The starting design is a nanobody that sits against a VOC family protein from Timonella senegalensis, touching it through all three CDRs.

Target sequence: MRHPPLQLRSKNGTQLSDCLDCTLPHELAQWWAKTLGRDVEPQDAEFIASMISKGFAREDETMQFNGALVWKSGAALTATATSPRLLFQEVPESKKVKNRLHLDVYVEEGTLDQAKDDLLERGATFMHRGSQGPHHWYTFQDPEGNEFCVAER

Starting nanobody: DVQLQESGGGSVQAGGSLTLSCTASGLRSSLTLMGWYRQAPGKERELIATIANRGTPEYKDSVQGRFIITRDNTGDNTKSTVTLQMNRLKPEDTAVYYCNTFDILRLETTWGQGTRVTVSS

The predicted pose of the binder on its target:
């Protein structure tokens, strides 16, 4: 019998995990993993197959992605010491209005203009350049149209 | 948040039966496992029965054939009730029984408060 992970009870205070609603969780997770220098969380194909064989899940709740059996409705980036796990969850609704919460991505290596060129090559949409005093940034949309900013620290 | 409401339990003589119930609300995914764990005094908590939205339940060998887990979901899958029918109870089944949910995509576990079951000789 395969066990779910045992979770320790939380201590004091509020904890945060992140979730981004999207159309194509695996493609978007892979895109953001490269953009953030983070890892896509591997999914356990043998566990998924066992869930299907037990009738706990249907085949139409899974898909093949990059040669691996994965859950259709979600993908994630592994948590780091400084960033919580980021879940990408499939939803039926398309984005229709500007995001009210967005990511600010800080360039750690290279220049801001190099980052802009890389993002354009990888299919982000440039929106505009902003500035305040000596500080400037670029606003982009990711491949699903989610707004985010890129800046130097 | 997922909320769990447990009921049932109590004391029974060996050979008797008890039914435990657990209602989960606030479920955010159809890919949610529910199940029952138990912890006897001085022992580690152990998984005894697992069930998803549908399909054949899975049991620990020591309860196979005696315990029956069933699950009933509301139409929108945000609320589920699992029932553990415990038959032919033995003194070894004495433990605190915990209902549990596991959201497969979020990797989030929720535990019930625990329901004491005592089986006397």
């Amino acid at each position: 019998m395969r066990h779910p992970p045992l979770q320790l009870r939380s201590k004091n205070g509020t904890q945060l995990s992140d979730c981004l609603d999207c159309t194509l969780p695996h493609e978007l997770a892979q895109w953001w993993a490269k953009t953030l220098g983070r890892d896509v969380e591997p999914q356990d194909a043998e566990f998924i197959a066992s869930m299907i064989s037990k009738g706990f899940a249907r085949e139409d709740e899974t898909m093949q992605f990059n040669g691996a059996l994965v859950w259709k409705s979600g993908a994630a980036l592994t948590a780091t010491a400084t960033s919580p796990r980021l879940l990408f969850q499939e939803v039926p609704e398309s984005k229709k209005v500007k995001n009210r919460l967005h990511l600010d991505v800080y360039v750690e290596e290279g220049t801001l203009d190099q980052a802009k060129d890389d993002l354009l090559e990888r299919g982000a949409t440039f929106m505009h350049r902003g500035s305040q005093g000596p500080h400037h940034w670029y606003t982009f949309q990711d491949p699903e149209g989610n707004e985010f900013c890129v800046a130097e620290r | 948040d997922v909320q769990l409401q447990e009921s049932g339990g109590g004391s029974v003589q060996a050979g008797g039966s008890l039914t435990l119930s657990c209602t989960a609300s606030g479920l955010r995914s159809s890919l949610t496992l529910m199940g029952w764990y138990r912890q006897a005094p001085g022992k580690e908590r152990e998984l005894i029965a697992t069930i998803a939205n549908r399909g054949t339940p899975e049991y620990k060998d020591s309860v196979q054939g005696r315990f029956i887990i069933t699950r009933d979901n509301t139409g929108d899958n945000t609320k589920s009730t699992v029932t553990l029918q415990m038959n032919r109870l033995k003194p070894e089944d004495t433990a605190v029984y915990y209902c549990n949910t596991f959201d497969i995509l979020r990797l989030e576990t929720t535990w019930g408060q625990g329901t004491r079951v005592t089986v006397s000789s």

Numbering runs sequentially along each chain rather than by an antibody scheme. All structures and binding effects here are computed and would have to be confirmed by experiment.

In CDR1, L31 rests on the target's W71 and L33 on its M51. In CDR2, T50 and A52 lie against the target's F56, while E58 forms a salt bridge with its K54. CDR3 reaches from a target helix onto the strands: I104 meets F47 and W71, L105 covers W71, S73 and G74, and R106 lies on L87 and hydrogen-bonds to Q89. Backbone hydrogen bonds link both L105 and R106 to the target's R85, which L107 also touches. Every mutation below is in the nanobody.

The first step is L107R, and predicted binding is stronger. Where the CDR3 leucine simply leaned on the target's R85, the arginine forms a salt bridge with the target's E41. It also brings a positive charge close to R85, but the new pairing seems to outweigh that. Elsewhere, the nanobody's R28 gains a backbone hydrogen bond with target Q89, its T56 gains one with target G55, and E58 loses its salt bridge. This design becomes the current lead.

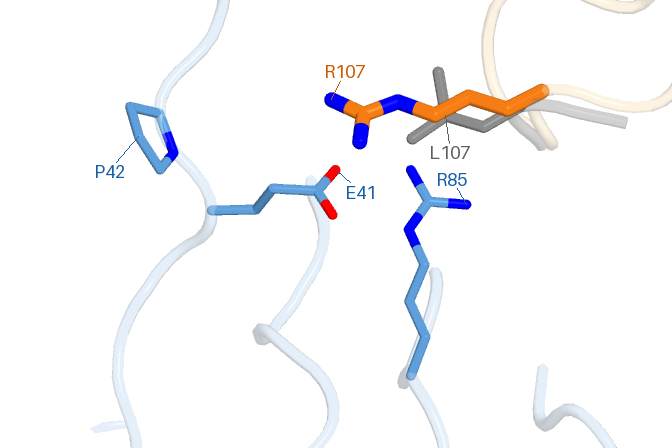
L107R beside target E41, P42 and R85, with the old side chain in gray, the new one in orange and target residues in blue. Here and below, any dashes link polar atoms that lie close in one sampled model; only those that persist from model to model count as bonds in the text.

A52K, in CDR2, is predicted to be very harmful. The alanine fits against the ring of the target's F56, and with lysine there the nanobody has no reliable modelled pose. A long, charged side chain probably cannot be accommodated so close to that ring.

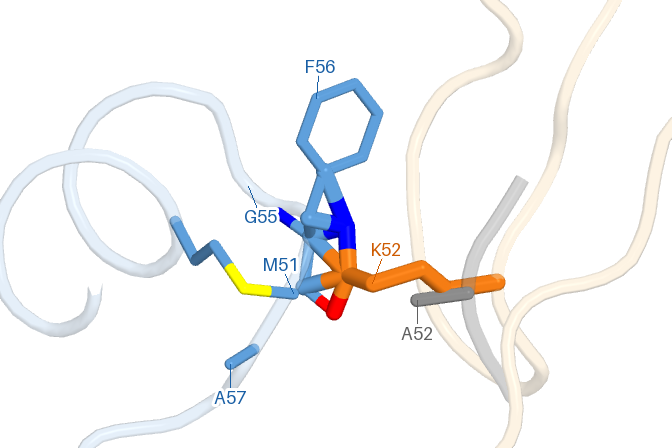
A52K with target M51, G55, F56 and A57.

With L105G, predicted binding is much weaker. In the current lead this leucine contacts the target's W71, G74 and L87, and the glycine variant cannot be placed with confidence. Glycine removes the whole side chain and makes the backbone more flexible, either of which could unsettle CDR3.

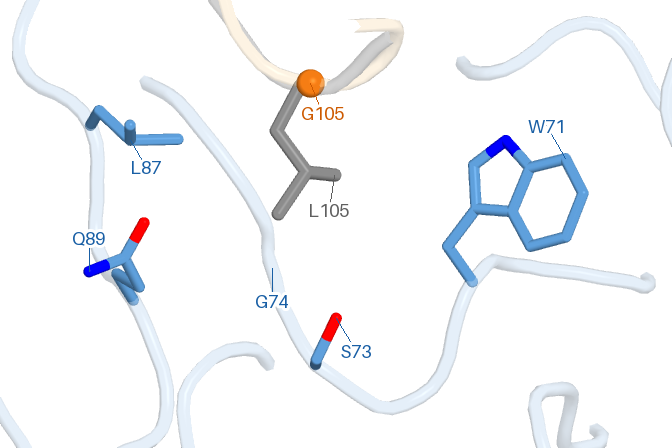
L105G, laid onto the earlier design's pose, with target W71, S73, G74, L87 and Q89.

Combining G55L with L105A gives a large predicted loss. The nanobody's G55, in CDR2, only grazes the target's own G55, while alanine at 105 is too short to cover what leucine did. No dependable pose emerges. The truncation is a natural suspect after the glycine result, but the two mutations cannot be separated.

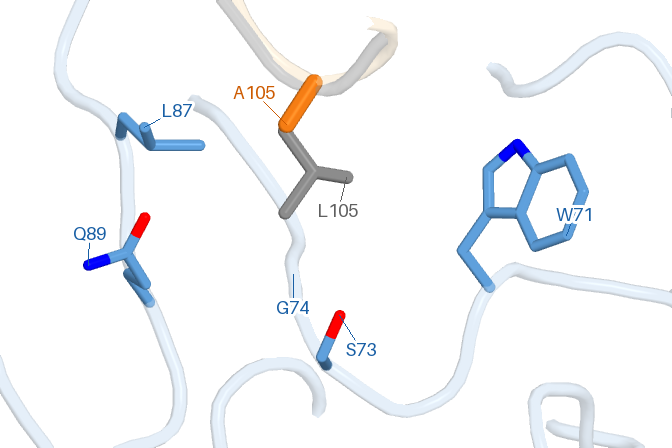
L105A, laid onto the earlier design's pose, with target W71, S73, G74, L87 and Q89.

A52I is expected to hurt. The isoleucine still contacts the target's F56, as alanine did, so no missing contact accounts for the loss. Taken with the lysine result, it suggests that room is limited here even for a nonpolar side chain, and the lead keeps its alanine.

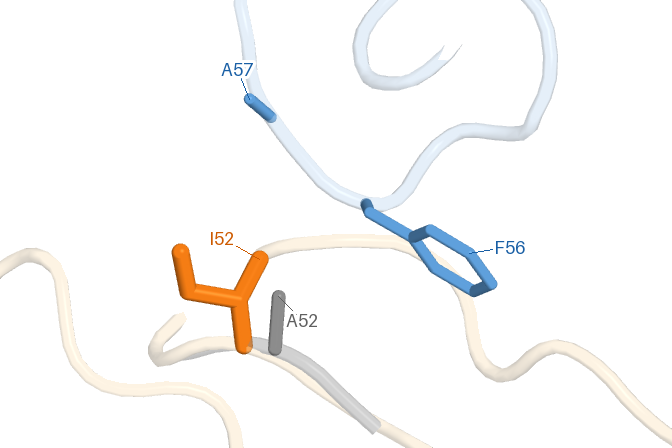
A52I next to target F56 and A57.

The double mutant L31E and R107E is predicted to bind more weakly. It puts a carboxylate where leucine lay on the target's W71, and another where arginine paired with the target's E41. The pose becomes uncertain. Burying charge against tryptophan and facing one acid with another are both plausible costs, and this step cannot apportion them.

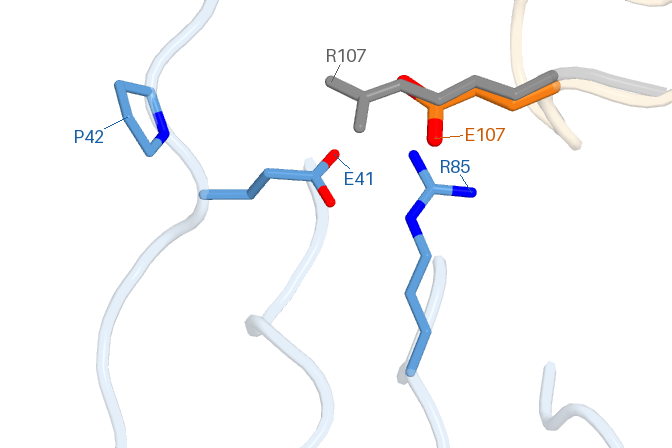
R107E, laid onto the earlier design's pose, with target E41, P42 and R85.

E58A is predicted to be harmless, leaving things about where they were. In the current lead this CDR2 glutamate touches the target's F56 without bridging to K54, and alanine keeps the F56 contact. The carboxylate apparently adds little in this arrangement. With nothing gained, the lead retains E58.

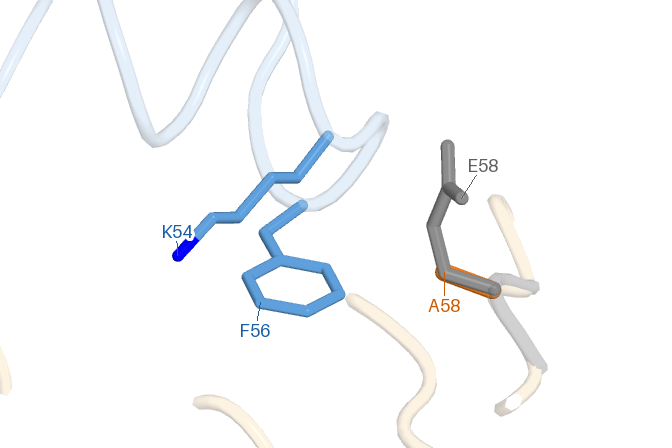
E58A with target K54 and F56, the old binder laid onto the new pose.

Predicted binding is weaker when L105I is paired with R107S. Isoleucine matches leucine in size but branches next to the backbone, which may suit the surface around the target's W71 less well. Serine has neither the charge nor the reach to bridge to the target's E41. The resulting pose is too uncertain to interpret, and either mutation could be responsible.

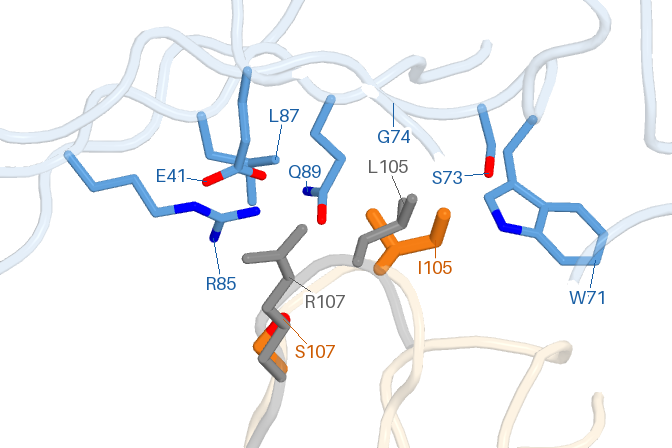
L105I and R107S with target E41, W71, S73, G74, R85, L87 and Q89.

Together, R28I and Y59L yield a predicted gain. In CDR1, R28 had a backbone hydrogen bond with the target's Q89, whereas I28 makes no consistent contact. Position 59, in CDR2, has no lasting contact as either tyrosine or leucine. The differences appear elsewhere: I104 gains contacts with the target's F47 and M51, and E58 leaves target F56 and recovers its salt bridge with K54, while T56 loses its backbone bond to target G55. The benefit may be indirect, through how the loops settle, and neither mutation can be credited alone. Both pass into the current lead.

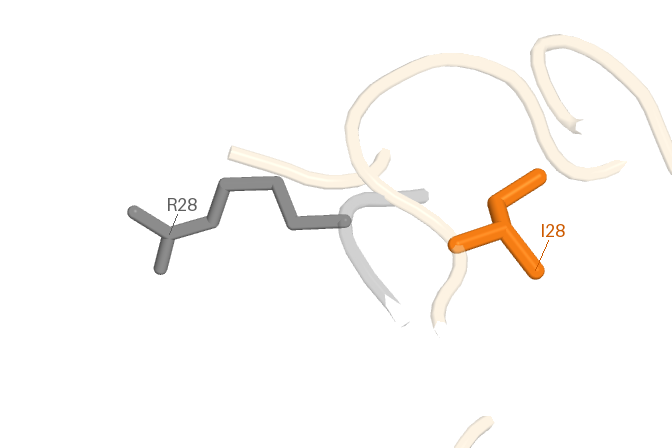
R28I, with the old binder laid onto the new pose and no target residue near enough to be drawn.

L31Q is expected to hurt badly. The CDR1 leucine lies on the target's W71, and with glutamine the model finds no convincing pose. Glutamine is uncharged and not much larger, so the likely problem is a polar group against the indole ring. That reading also fits the earlier glutamate variant.

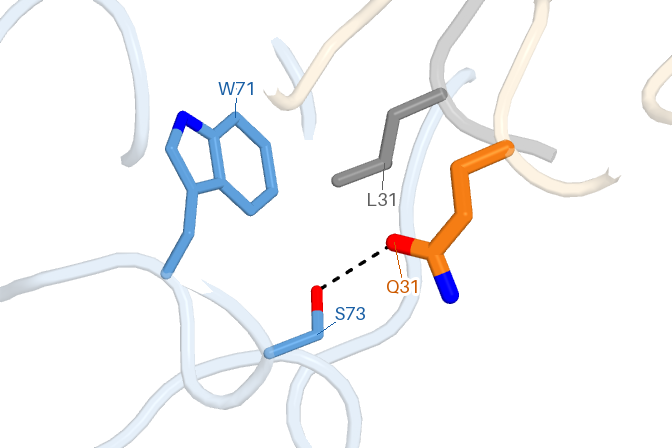
L31Q beside target W71 and S73.

R107V brings a predicted loss. In the current lead the arginine lies along the target's E41 and R85, forms its salt bridge with E41 and hydrogen-bonds to the backbone of target P42. Valine only brushes R85. Removing the repulsion from R85 evidently does not make up for the interactions given away.

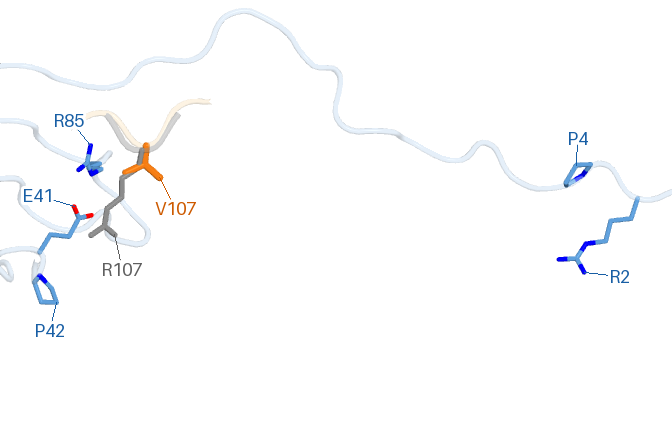
R107V with target R2, P4, E41, P42 and R85.

The L105K variant is predicted to bind far more weakly. The nanobody adopts a different pose, in which lysine makes only glancing contact with the target's Q89. Leucine's contacts with target W71, S73 and G74 are gone, along with the backbone bond to R85. A charged tip is probably a poor match for this patch.

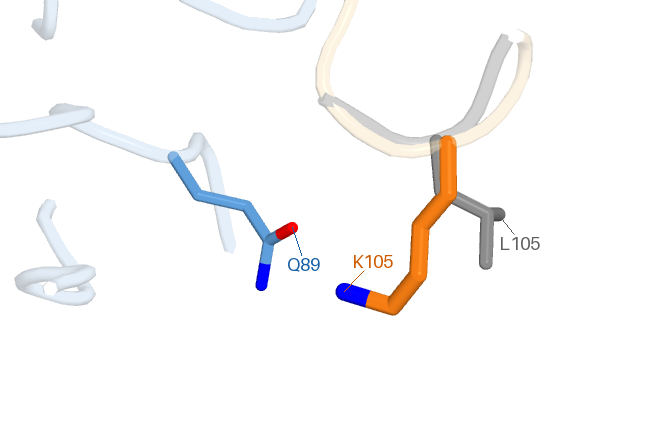
L105K near target Q89, with the old binder laid onto the new pose.

I104L is predicted to be strongly harmful. Leucine touches the same target residues as isoleucine, F47, M51 and W71, but the pose shifts. The nanobody's L33 moves from target M51 to F56, and E58 loses both its packing and its salt bridge with target K54. The two side chains differ only in where they branch, so this hydrophobic cluster appears to select for shape, with a misfit in CDR3 reaching the other loops.

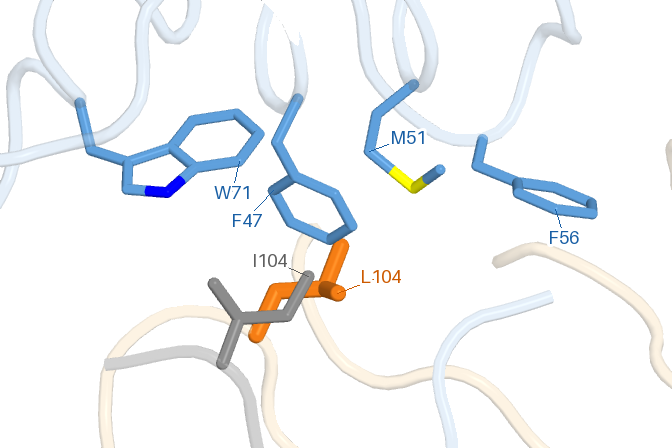
I104L among target F47, M51, F56 and W71.

T56V, in CDR2, is expected to help. Threonine only skimmed the target's K54 and F56, whereas valine settles against its G55 and F56, and the nanobody's E58 regains contact with F56 too. Replacing a hydroxyl with a methyl preserves the shape while presenting a nonpolar face, which likely suits the phenyl ring. Valine joins the current lead.

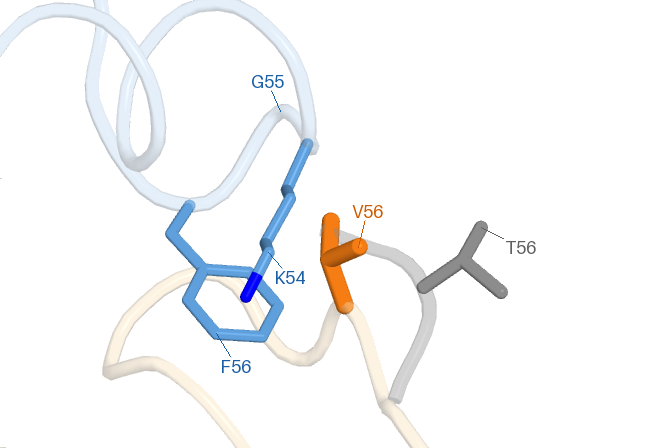
T56V with target K54, G55 and F56.

With V56Y, predicted binding is much weaker. Despite its size, tyrosine makes only marginal contact with the target's K54, G55 and F56. E58 also stops packing against target K54, and I104 against target F47. The site seems to reward a compact fit that a large ring cannot reproduce.

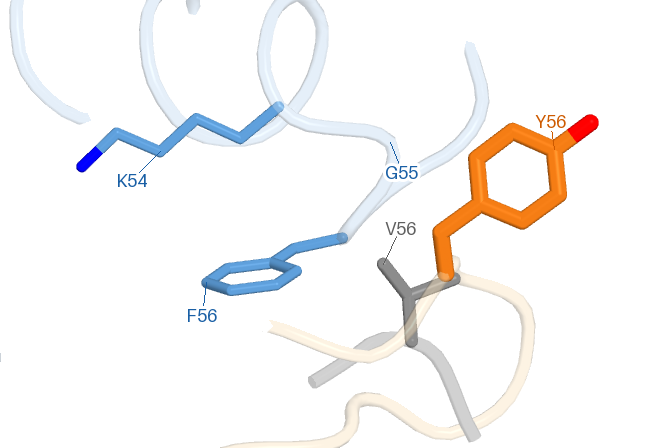
V56Y with target K54, G55 and F56.

A large predicted loss follows R107Y. Tyrosine keeps contact with the target's R85 but gives up the salt bridge with E41, and the pose shifts. The nanobody's S30 gains a hydrogen bond to target E61 and L105 picks up target L87, without rescuing the outcome. Leucine, valine and tyrosine have each fallen short of arginine here, which points to the pairing with E41 as its advantage.

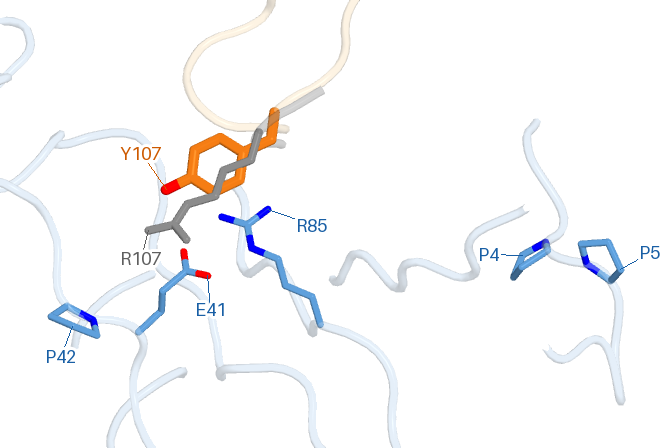
R107Y with target P4, P5, E41, P42 and R85.

V56Q together with L105Y is predicted to be very harmful. A longer, polar side chain replaces the valine on the target's G55 and F56, and a bulky ring replaces the leucine on its W71, S73 and G74. No trustworthy pose remains. Both positions have been sensitive on their own, so the loss cannot be assigned to just one.

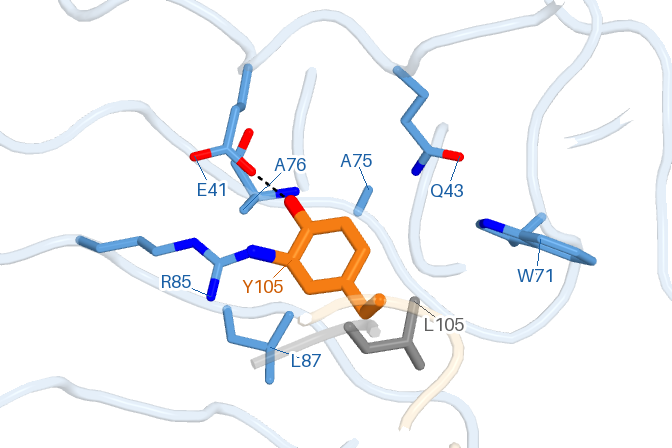
L105Y with target E41, Q43, W71, A75, A76, R85 and L87.

The best design overall carries R28I, T56V, Y59L and L107R. It has a confidently modelled interface and is predicted to bind much more tightly than the start.

Final nanobody: DVQLQESGGGSVQAGGSLTLSCTASGLISSLTLMGWYRQAPGKERELIATIANRGVPELKDSVQGRFIITRDNTGDNTKSTVTLQMNRLKPEDTAVYYCNTFDILRRETTWGQGTRVTVSS

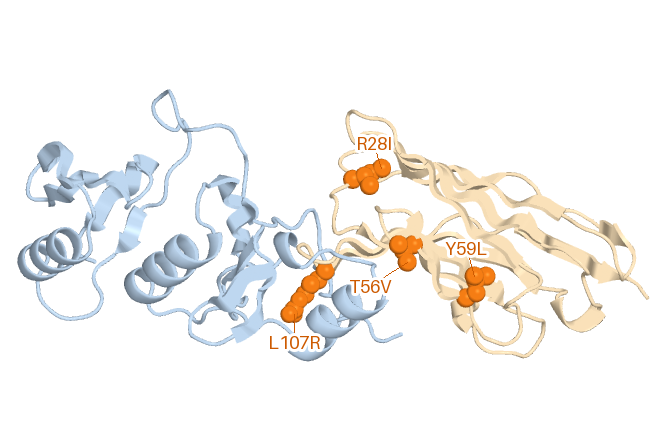
The final complex, with the target in pale blue, the nanobody in pale orange and side chains that differ from the start as orange spheres.

The predictions favor closely fitted aliphatic side chains on this target's exposed aromatics. Around the target's F47, M51 and W71, that means isoleucine at nanobody position 104 and leucine at 31 and 105. Polar replacements at 31, removal of the side chain or added charge at 105, and even the isomer at 104 are all disfavored. Against the target's F56, the preference is for small nonpolar residues, alanine at 52 and valine at 56, with extra bulk best avoided at both.

Beside these patches, the predictions favor arginine at 107, where it reaches the target's E41 despite the nearby R85. The nanobody's L33, T50 and R106 also contribute contacts but were never varied, and E58 was dispensable in a design that lacked its salt bridge. I28 and L59 are favored as a pair, though neither holds steady contact with the target. Above all, the modelled interface depends on side-chain shape, and making a residue larger or more hydrophobic is no substitute for fit.